# Refining an antibody interface on an IS200-like transposase

A tyrosine on one of the target's helices lay between both chains of the starting antibody, touched by light-chain phenylalanines and a heavy-chain asparagine. The target was a transposase IS200-like domain-containing protein, and the binder an antibody Fv. All structures and effects described here came from computation, with none measured in the laboratory.

Target sequence: MSRYRRMYVPGGTYFFTVNLAERGSDLLLREINLLRSAYAAAIKEHPVRCEAMVILPDHLHAVWTLPSDDADFSIRWQKIKTAFSKNCPSVGSPNESKRRKGERGIWQRRFWEHCIRDQADFAAHVDYCHWNPVKHGFVERPEDWPFSTMQRRVGETHA

Starting antibody: VH: EVKLQESGAELVKPGASVKLSCKASGYIYKYNVMDWVKQRPGQGLEWIGNINFGTRITNYNEKFKNKATLTVDTSSSTAYMQLSSLTSDDSAVYYCARTDDDPDTKPNPPFAFWGQGTSVTVSS VL: DIVMTQSQKFMSTSVGDRVSITCKASQNIGNFLSWYQQKPGKSPKPLIYWASNRYTGVPDRFTGSRSGTDFTLTISNVQSEDLADYFCEQFAGVPITFGAGTKLELK

This is the structural model for those sequences.
């Protein structure tokens, strides 16, 4: 039981990768409005500063800064995933029981995190978020991807 | 398992063009990206560019955007690279490569799948 | 372009030794760096990605680490099959760039 420990730093800044279970899915884009609603509800209950975010068809990356006395990024992702899965029409009817949340097979159970060490590390990970759609060949320029904090005036993600 | 099979070695004259192919087999999804890499004898690797099978959007290293043209045939899962106006500097081994896109295991995966390489020799 | 510098072109070693191969980025690239092994006449094979994660099937004797813009591939208990070229790759920016490589040779 001592193999893996997440680094929990209250008020810390973290880079996340969160994946759908189905490879090659475009579910996150098809249901982008559900994702926005799930995110907004989770963040209202558990505030966090979104420094950067990008939504790809089957995964997302985010850079979050947690409140000064809070290290629980796990509850935030749990709430987002559960709310999204519960209301997702392409997976069938949501279950009413909490024992079924997150178990519909929509998401990978694990997400990946990196604790940001300094300002240069922060800048590198923000740039990675914004250039990721270009690297994957979805757009030619970062500003052309609507599902990114690069698009602040479009309001697709909260910066 | 993903496998990448490249076309055979090419011996060509200066000023000619050549079109290399890379056929993918195994797990393929609609947004696959194929990268191309150049390796001169005894030298390091240079990234040429990539192409997305689904969107056909290309990204080129500025150094190669007037040398290489990347295309795909999605029905055959084959990526192509045409090299034009060949010179001796173009003599190299050319690889196609792609990342391991298994969503269950790894963030930010490396180039895990490489073709065997295609040798291009430009000589008078 | 982000320049990846491997200052040692050759390193001599003996079986059982510990060696460290370094790669320096010209700017901060976060953890967006991979290490590859290449043997003569063969395609590259991934060893390490995201600076410190071993790719599937890579032996425990290969480890990656980062300090700022300095990245290190350490091979403990070198085996004869480890004699190869080793190079880094950054994928933080476009274009993707590689180090020139370090050849690990037998003493």
């Amino acid at each position: 039981m001592s193999r893996y420990r997440r680094m929990y730093v209250p008020g810390g800044t973290y880079f996340f990768t969160v994946n759908l279970a189905e490879r090659g899915s475009d579910l996150l884009l098809r249901e982008i409005n559900l994702l926005r609603s799930a995110y907004a509800a989770a963040i209202k209950e558990h505030p966090v500063r979104c420094e950067a975010m990008v939504i790809l068809p089957d995964h997302l990356h985010a850079v979050w800064t947690l409140p000064s006395d809070d290290a629980d990024f796990s509850i935030r992702w749990q709430k987002i995933k559960t709310a999204f899965s519960k209301n997702c029409p392409s997976v069938g009817s949501p279950n009413e029981s909490k024992r079924r949340k997150g178990e519909r097979g929509i998401w990978q159970r694990r997400f990946w995190e990196h604790c940001i060490r300094d300002q240069a590390d922060f800048a590198a990970h923000v740039d990675y978020c914004h250039w990721n759609p270009v690297k994957h060949g979805f757009v030619e320029r970062p500003e052309d991807w609507p599902f990114s904090t690069m698009q602040r005036r479009v309001g697709e993600t909260h910066a | 398992e993903v496998k990448l099979q490249e076309s055979g070695a090419e011996l060509v004259k200066p000023g000619a063009s050549v079109k290399l192919s890379c056929k993918a087999s195994g797990y393929i999804y609609k947004y696959n990206v194929m990268d191309w890499v150049k390796q001169r004898p005894g030298q390091g690797l240079e990234w040429i560019g990539n192409i997305n099978f689904g969107t056909r959007i290309t990204n080129y290293n500025e150094k190669f955007k007037n040398k290489a043209t990347l295309t795909v045939d999605t029905s055959s899962s084959t990526a192509y690279m045409q090299l034009s106006s060949l010179t001796s500097d173009d003599s190299a081994v050319y690889y196609c490569a792609r990342t391991d896109d298994d969503p269950d295991t790894k963030p930010n995966p490396p180039f895990a799948f490489w073709g065997q390489g295609t040798s291009v020799t430009v000589s008078s | 372009d982000i320049v990846m510098t491997q200052s040692q072109k050759f390193m001599s070693t003996s079986v059982g030794d510990r060696v460290s191969i370094t790669c320096k980025a010209s700017q901060n690239i976060g953890n967006f760096l991979s290490w590859y092994q290449q043997k003569p006449g063969k395609s590259p094979k991934p060893l390490i990605y995201w600076a410190s994660n071993r790719y599937t099937g890579v032996p425990d004797r290969f480890t990656g680490s980062r300090s700022g813009t300095d990245f290190t591939l350490t091979i403990s208990n070198v085996q004869s099959e480890d004699l190869a070229d080793y190079f880094c790759e950054q994928f933080a920016g476009v274009p993707i760039t590689f180090g020139a490589g370090t050849k690990l040779e037998l003493k």

Numbering runs sequentially along each chain, without an antibody numbering scheme. Antibody residues are marked heavy or light, and all others belong to the target. Each variant was built on and compared with the current lead, initially the starting antibody.

## Around Y128 and the flanking loops

The first variant combined heavy Y31W, heavy P107Y and light N28R. The original residues rested on P57 and F138, on T17 and W112, and on A120, respectively. The predicted effect was strongly negative. No reliable binding arrangement emerged, perhaps because the larger side chains crowded the interface.

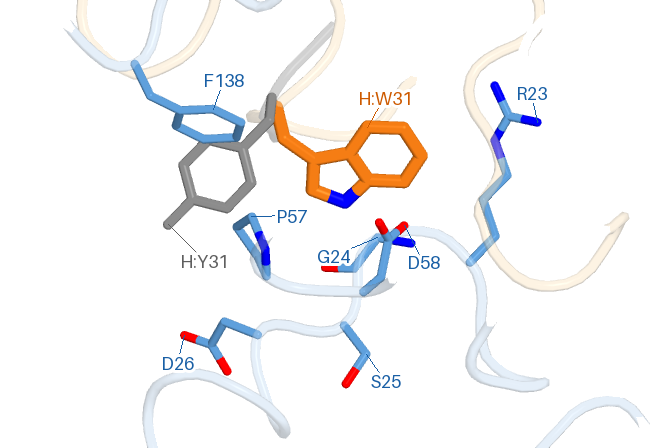
Heavy Y31W overlaid on the earlier pose near P57 and F138, with the old side chain gray, the new one orange and target residues blue. Each close-up shows one of several predicted models, with close polar atoms joined by dashes; the text follows the consensus of the predictions, so the two can differ.

Heavy N52 hydrogen-bonded to the H136 backbone and lay against G137, while heavy D102 grazed R23 and light G30 skimmed D121, A124 and H125. Heavy N52K, heavy D102E and light G30M together were expected to reduce affinity sharply. The antibody's placement became uncertain. Lysine may have been too long to reproduce asparagine's close approach to the backbone.

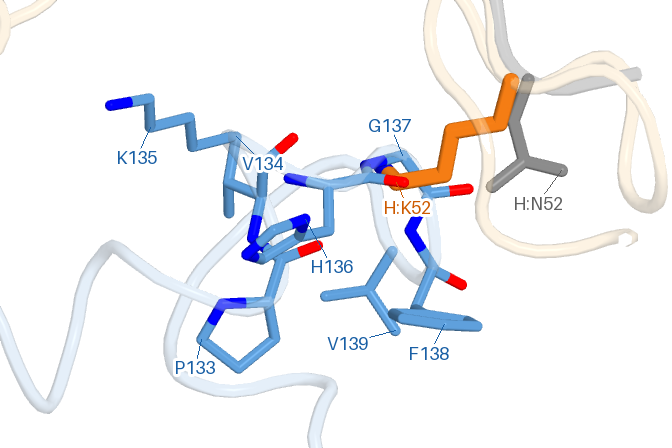
Heavy N52K overlaid on the earlier pose beside H136 and G137.

Next came heavy N59D, light F32W and light F91I. Heavy N59 bonded to the V134 backbone, light F32 sat against F15, H125 and Y128, and light F91 met Y128 and K135. The predicted effect was negative, and the complex could not be modelled dependably. Aspartate cannot donate a hydrogen bond as asparagine does, and reshaping both phenylalanines may have spoiled the fit around Y128.

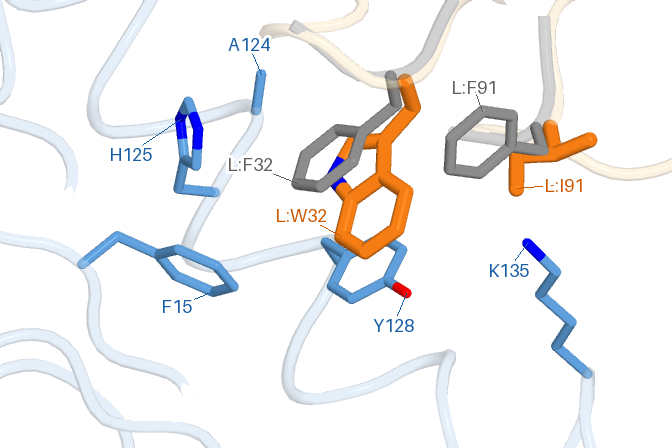
Light F32W and light F91I overlaid on the earlier pose near F15, H125, Y128 and K135.

Heavy V33P, heavy D101N and heavy P103D altered, in turn, a contact with H136, a salt bridge and other contacts with R23, and a proline that touched R23 and bonded to Q108 through its backbone. This variant was expected to reduce affinity greatly. Its geometry was unresolved, but removing one proline and introducing another could have distorted the loops.

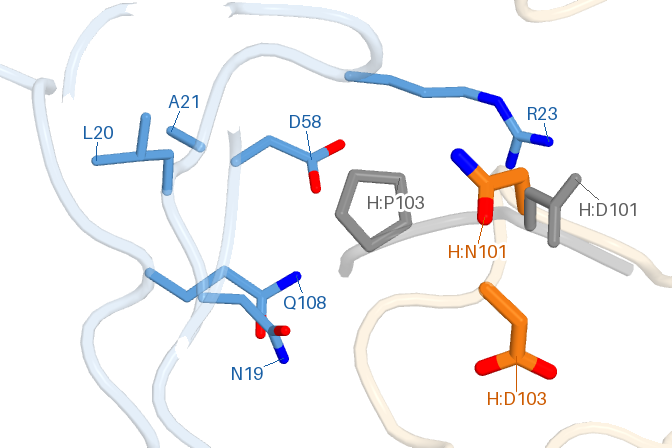
Heavy P103D and heavy D101N overlaid on the earlier pose near R23 and Q108.

## The W112 strand and the periphery

Heavy K106 only brushed W112, and neither heavy P109 nor light A51 had a lasting contact. For heavy K106P, heavy P109F and light A51E, the predicted effect was positive, making this the current lead. Heavy P106 settled against W112, light E51 formed a salt bridge with R117, and heavy F109 made no stable contact. Heavy P107 also reached H59 and heavy N108 bonded to H136, although heavy D101 lost its salt bridge. Proline plausibly stiffened the loop while presenting its ring to the tryptophan, but the individual contributions could not be separated.

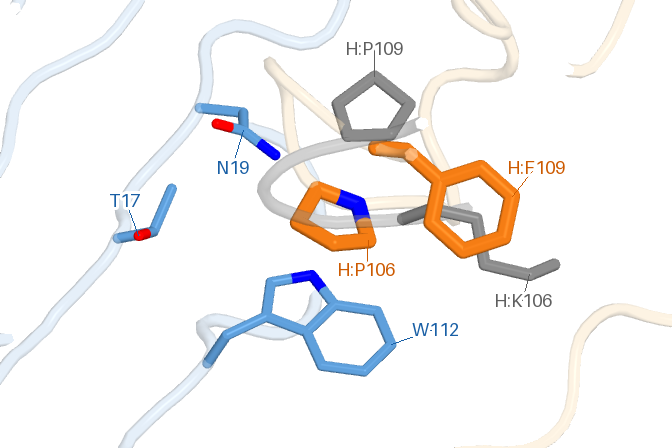
Heavy K106P and heavy P109F with T17, N19 and W112.

The following variant paired heavy Y31H, where tyrosine touched P57 and F138, with light T56Y, at a position without steady contact. It was expected to enhance affinity, and both substitutions were carried forward. Heavy H31 retained only F138, and light Y56 stayed unengaged. New hydrogen bonds joined heavy D102 to R23 and heavy N108 to N132, while heavy P103 released Q108. A smaller ring may have let the loops settle differently, though the contacts left the cause unclear.

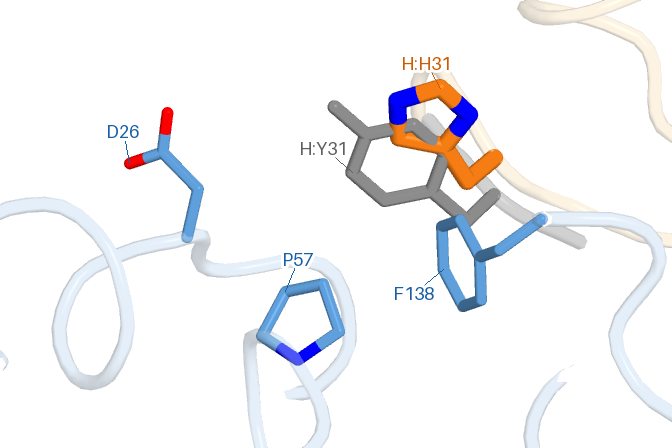
Heavy Y31H with D26, P57 and F138.

## The V134 loop and the helical face

Heavy N59E changed the partner of the V134 backbone. It came with heavy Y27N, at a position lacking persistent contact, and light N53D, at one just reaching W112. The predicted effect was very negative, with no trustworthy pose. Like aspartate, glutamate would be a poor partner for a backbone carbonyl.

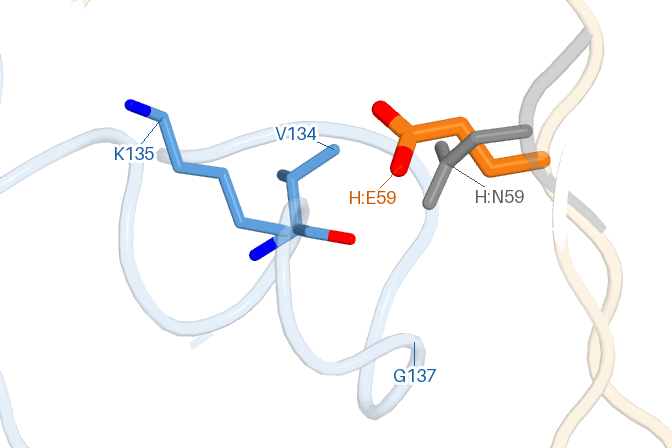
Heavy N59E overlaid on the earlier pose near V134, K135 and G137.

Heavy D102S, light F32N and light F91I changed a residue backbone-bonded to R23 and both rings beside Y128. These substitutions were expected to reduce affinity substantially. The binding mode was uncertain, but smaller, nonaromatic side chains probably covered the F15 and Y128 surface less well.

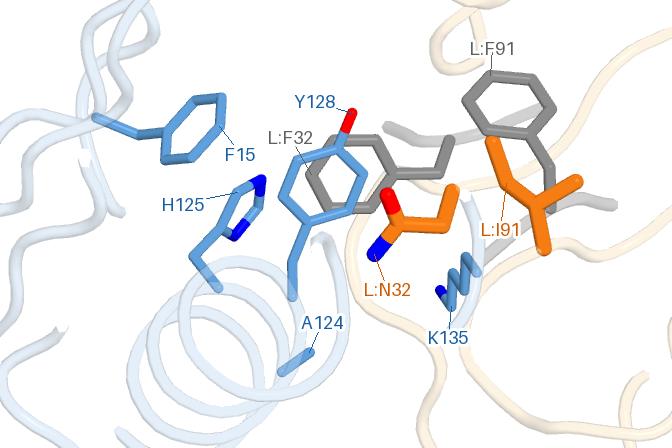
Light F32N and light F91I with F15, H125, Y128 and K135.

Another variant carried heavy N59D, heavy D100S and heavy P107G, whose predecessors bonded to V134, skimmed R23 and leaned on H59, respectively. Its predicted effect was heavily negative, and no convincing complex formed. Beyond the lost asparagine donor, glycine would have removed the proline ring and loosened the loop.

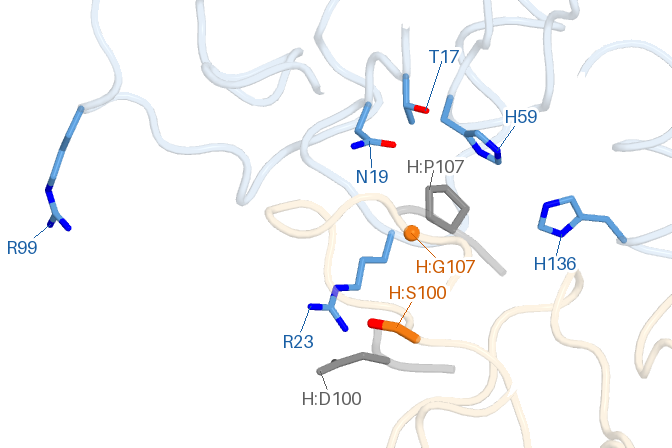
Heavy P107G and heavy D100S with T17, N19, R23 and H59.

Light G30 lay just off D121, A124 and H125, light G93 barely reached K135, and heavy Y27 had no regular partner. Light G30L, light G93S and heavy Y27E were expected to reduce affinity markedly. The pose was again unreliable. As with the earlier methionine, leucine may have lacked room beside the helix, so a faint contact need not signal empty space.

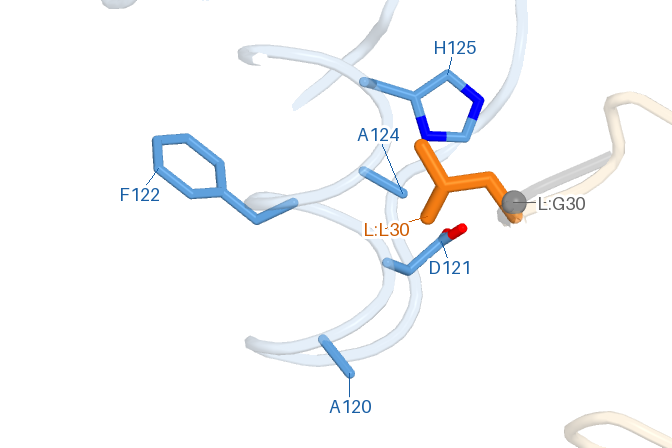
Light G30L overlaid on the earlier pose near D121, A124 and H125.

Heavy T55H, light F32L and light V94I followed. The threonine engaged G137 and F138, the phenylalanine F15, H125 and Y128, and the valine K135. A large negative effect was predicted, with no secure placement. Leucine preserved hydrophobicity but lacked a flat ring, suggesting that shape mattered here.

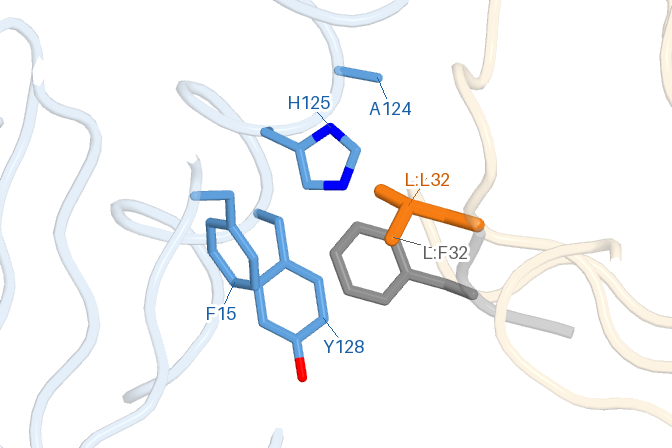
Light F32L with F15, A124, H125 and Y128.

Light F32H and light F91W exchanged the rings around Y128 for other aromatics, alongside light R54V, where arginine grazed M1. This combination was expected to reduce affinity considerably. The antibody shifted, and light H32 touched A124 and Y128 but lost F15 and H125. Light W91 kept its predecessor's partners, light V54 met R3, and heavy N108 lost its bonds to N132 and H136. Aromatic character alone apparently did not preserve the fit.

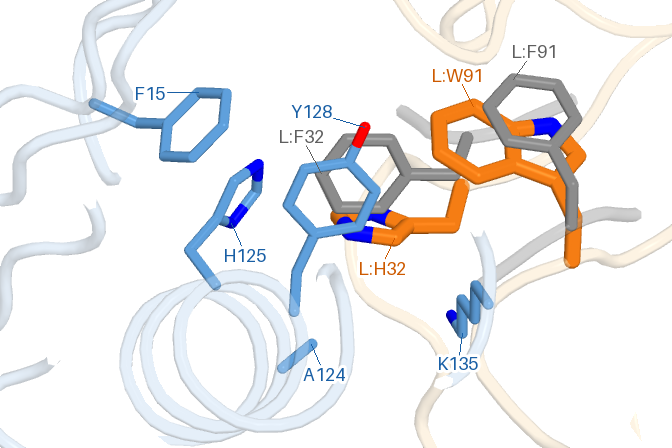
Light F32H and light F91W with F15, A124, H125 and Y128.

## Heavy CDR3 and its neighbors

Heavy P103 now touched A21 and bonded through its backbone to N19, heavy P107 rested on H59, and the light A92 backbone bonded to K135. With heavy P103N, heavy P107G and light A92Y, the predicted effect was strongly negative. Heavy N103 bonded to Q108 and W112, and light Y92 added contacts with A124 and D127. However, heavy G107 scarcely reached T17, and light F32 lost F15. The new bonds seemingly could not offset weaker packing and a more flexible loop.

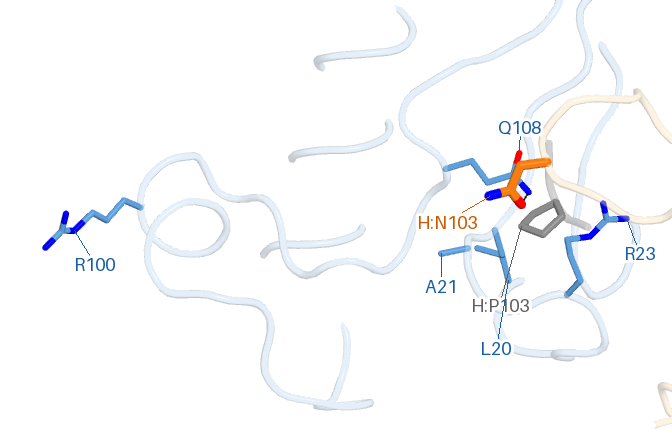
Heavy P103N with A21, R23 and Q108.

Heavy T105S changed a residue whose backbone bonded to R23, while heavy F53P and light P95T changed residues with no enduring contacts. The variant was expected to enhance affinity and became the current lead. The heavy S105 backbone bonded to N19 instead, and the other two positions remained unengaged. Heavy P103 regained Q108, heavy I57 reached E140 and light G93 bonded to K135, although heavy D102 released R23. Small adjustments in loop shape may have been responsible.

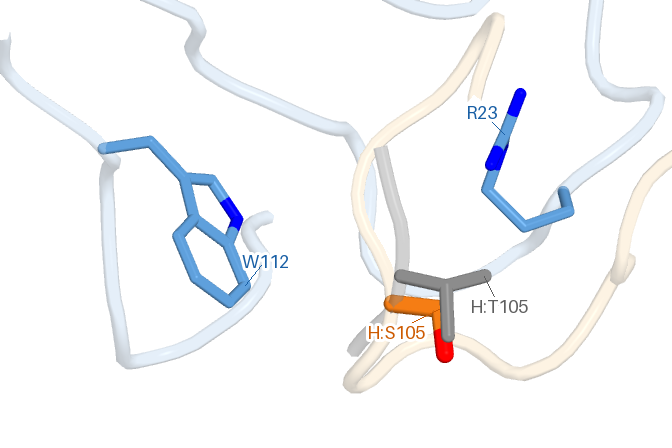
Heavy T105S with R23 and W112.

Heavy N52H, heavy P103S and heavy P107W replaced residues that bonded to the H136 and G137 backbones, bonded to Q108, and nestled against T17, N19 and H59, respectively. The predicted effect was severely negative. Heavy H52 still touched G137 but lost the hydrogen bonds, and heavy S103 hardly met Q108. Heavy W107 reached R23, D58, H59 and H136 but left T17 and N19. Its bulk presumably could not substitute for proline's compact fit.

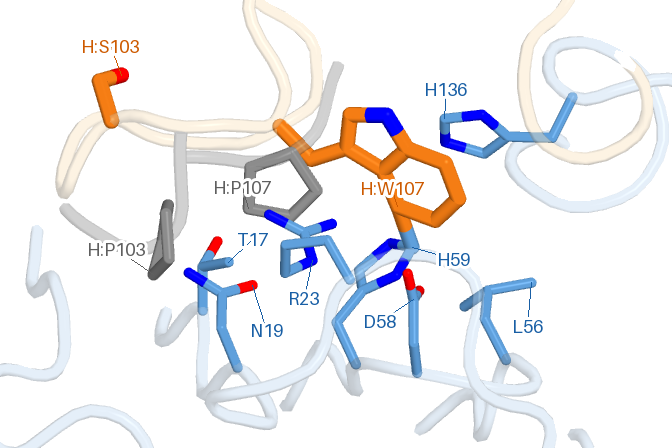
Heavy P107W and heavy P103S with T17, N19, R23, D58, H59 and H136.

Heavy I57 lay across G137, V139 and E140, light I29 skimmed A124, and light Y49 touched W112. Heavy I57M, light I29P and light Y49M were expected to leave affinity essentially unchanged, and the current lead was kept. Heavy M57 added F138, light P29 remained marginal, and light M49 lost W112. Gains and losses may have cancelled.

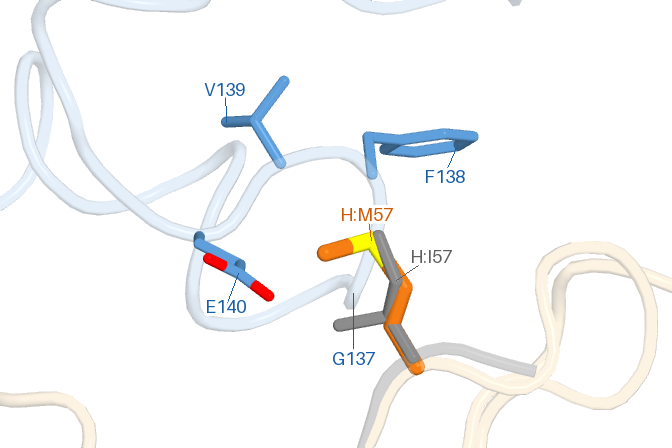
Heavy I57M with G137, F138, V139 and E140.

Heavy P106S and heavy P107N removed the adjacent prolines lying on W112 and on T17, N19 and H59. The pair was expected to reduce affinity steeply. The pose moved, leaving heavy S106 with only glancing contacts. Heavy N107 bonded to T17 and touched W112 but lost N19 and H59. Polar replacements likely sacrificed both rigidity and ring packing.

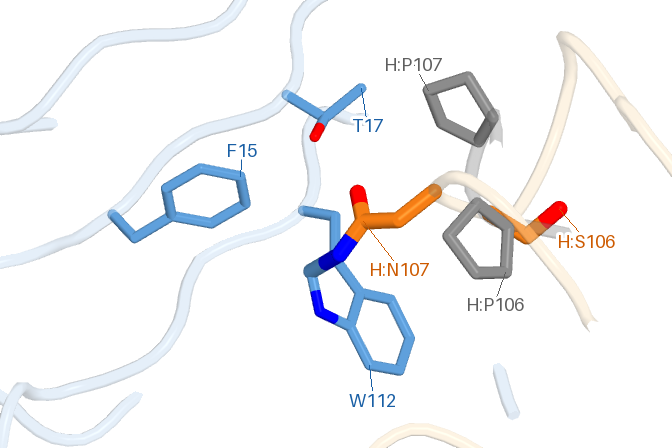
Heavy P107N and heavy P106S with F15, T17 and W112, the old binder overlaid on the new pose.

## What the target wants

The best design carried heavy Y31H, F53P, T105S, K106P and P109F, plus light A51E, T56Y and P95T. Its interface was modelled confidently, and it was expected to enhance affinity greatly over the starting antibody.

Final antibody: VH: EVKLQESGAELVKPGASVKLSCKASGYIYKHNVMDWVKQRPGQGLEWIGNINPGTRITNYNEKFKNKATLTVDTSSSTAYMQLSSLTSDDSAVYYCARTDDDPDSPPNFPFAFWGQGTSVTVSS VL: DIVMTQSQKFMSTSVGDRVSITCKASQNIGNFLSWYQQKPGKSPKPLIYWESNRYYGVPDRFTGSRSGTDFTLTISNVQSEDLADYFCEQFAGVTITFGAGTKLELK

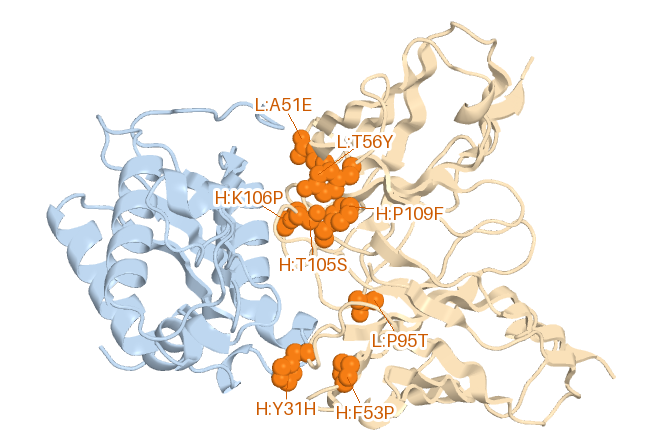
The final complex, with the target pale blue, the antibody pale orange and side chains differing from the start as orange spheres.

Because substitutions always came in groups, lessons about single positions remain inferences. The predictions favored phenylalanines at light 32 and 91 around Y128, and compact, rigid prolines at heavy 106 and 107 against W112, T17, N19 and H59. They also favored keeping heavy P103 near Q108. Along the V134 to G137 backbone, they favored short, neutral hydrogen-bonding side chains, particularly heavy N52 and N59.

The predictions disfavored acids at heavy 59, larger residues at heavy 52 or light 30, and every tested replacement of light F32 or heavy P107. Extra contacts alone did not assure a predicted gain, which came instead from variants that kept these anchors and adjusted the loops around them.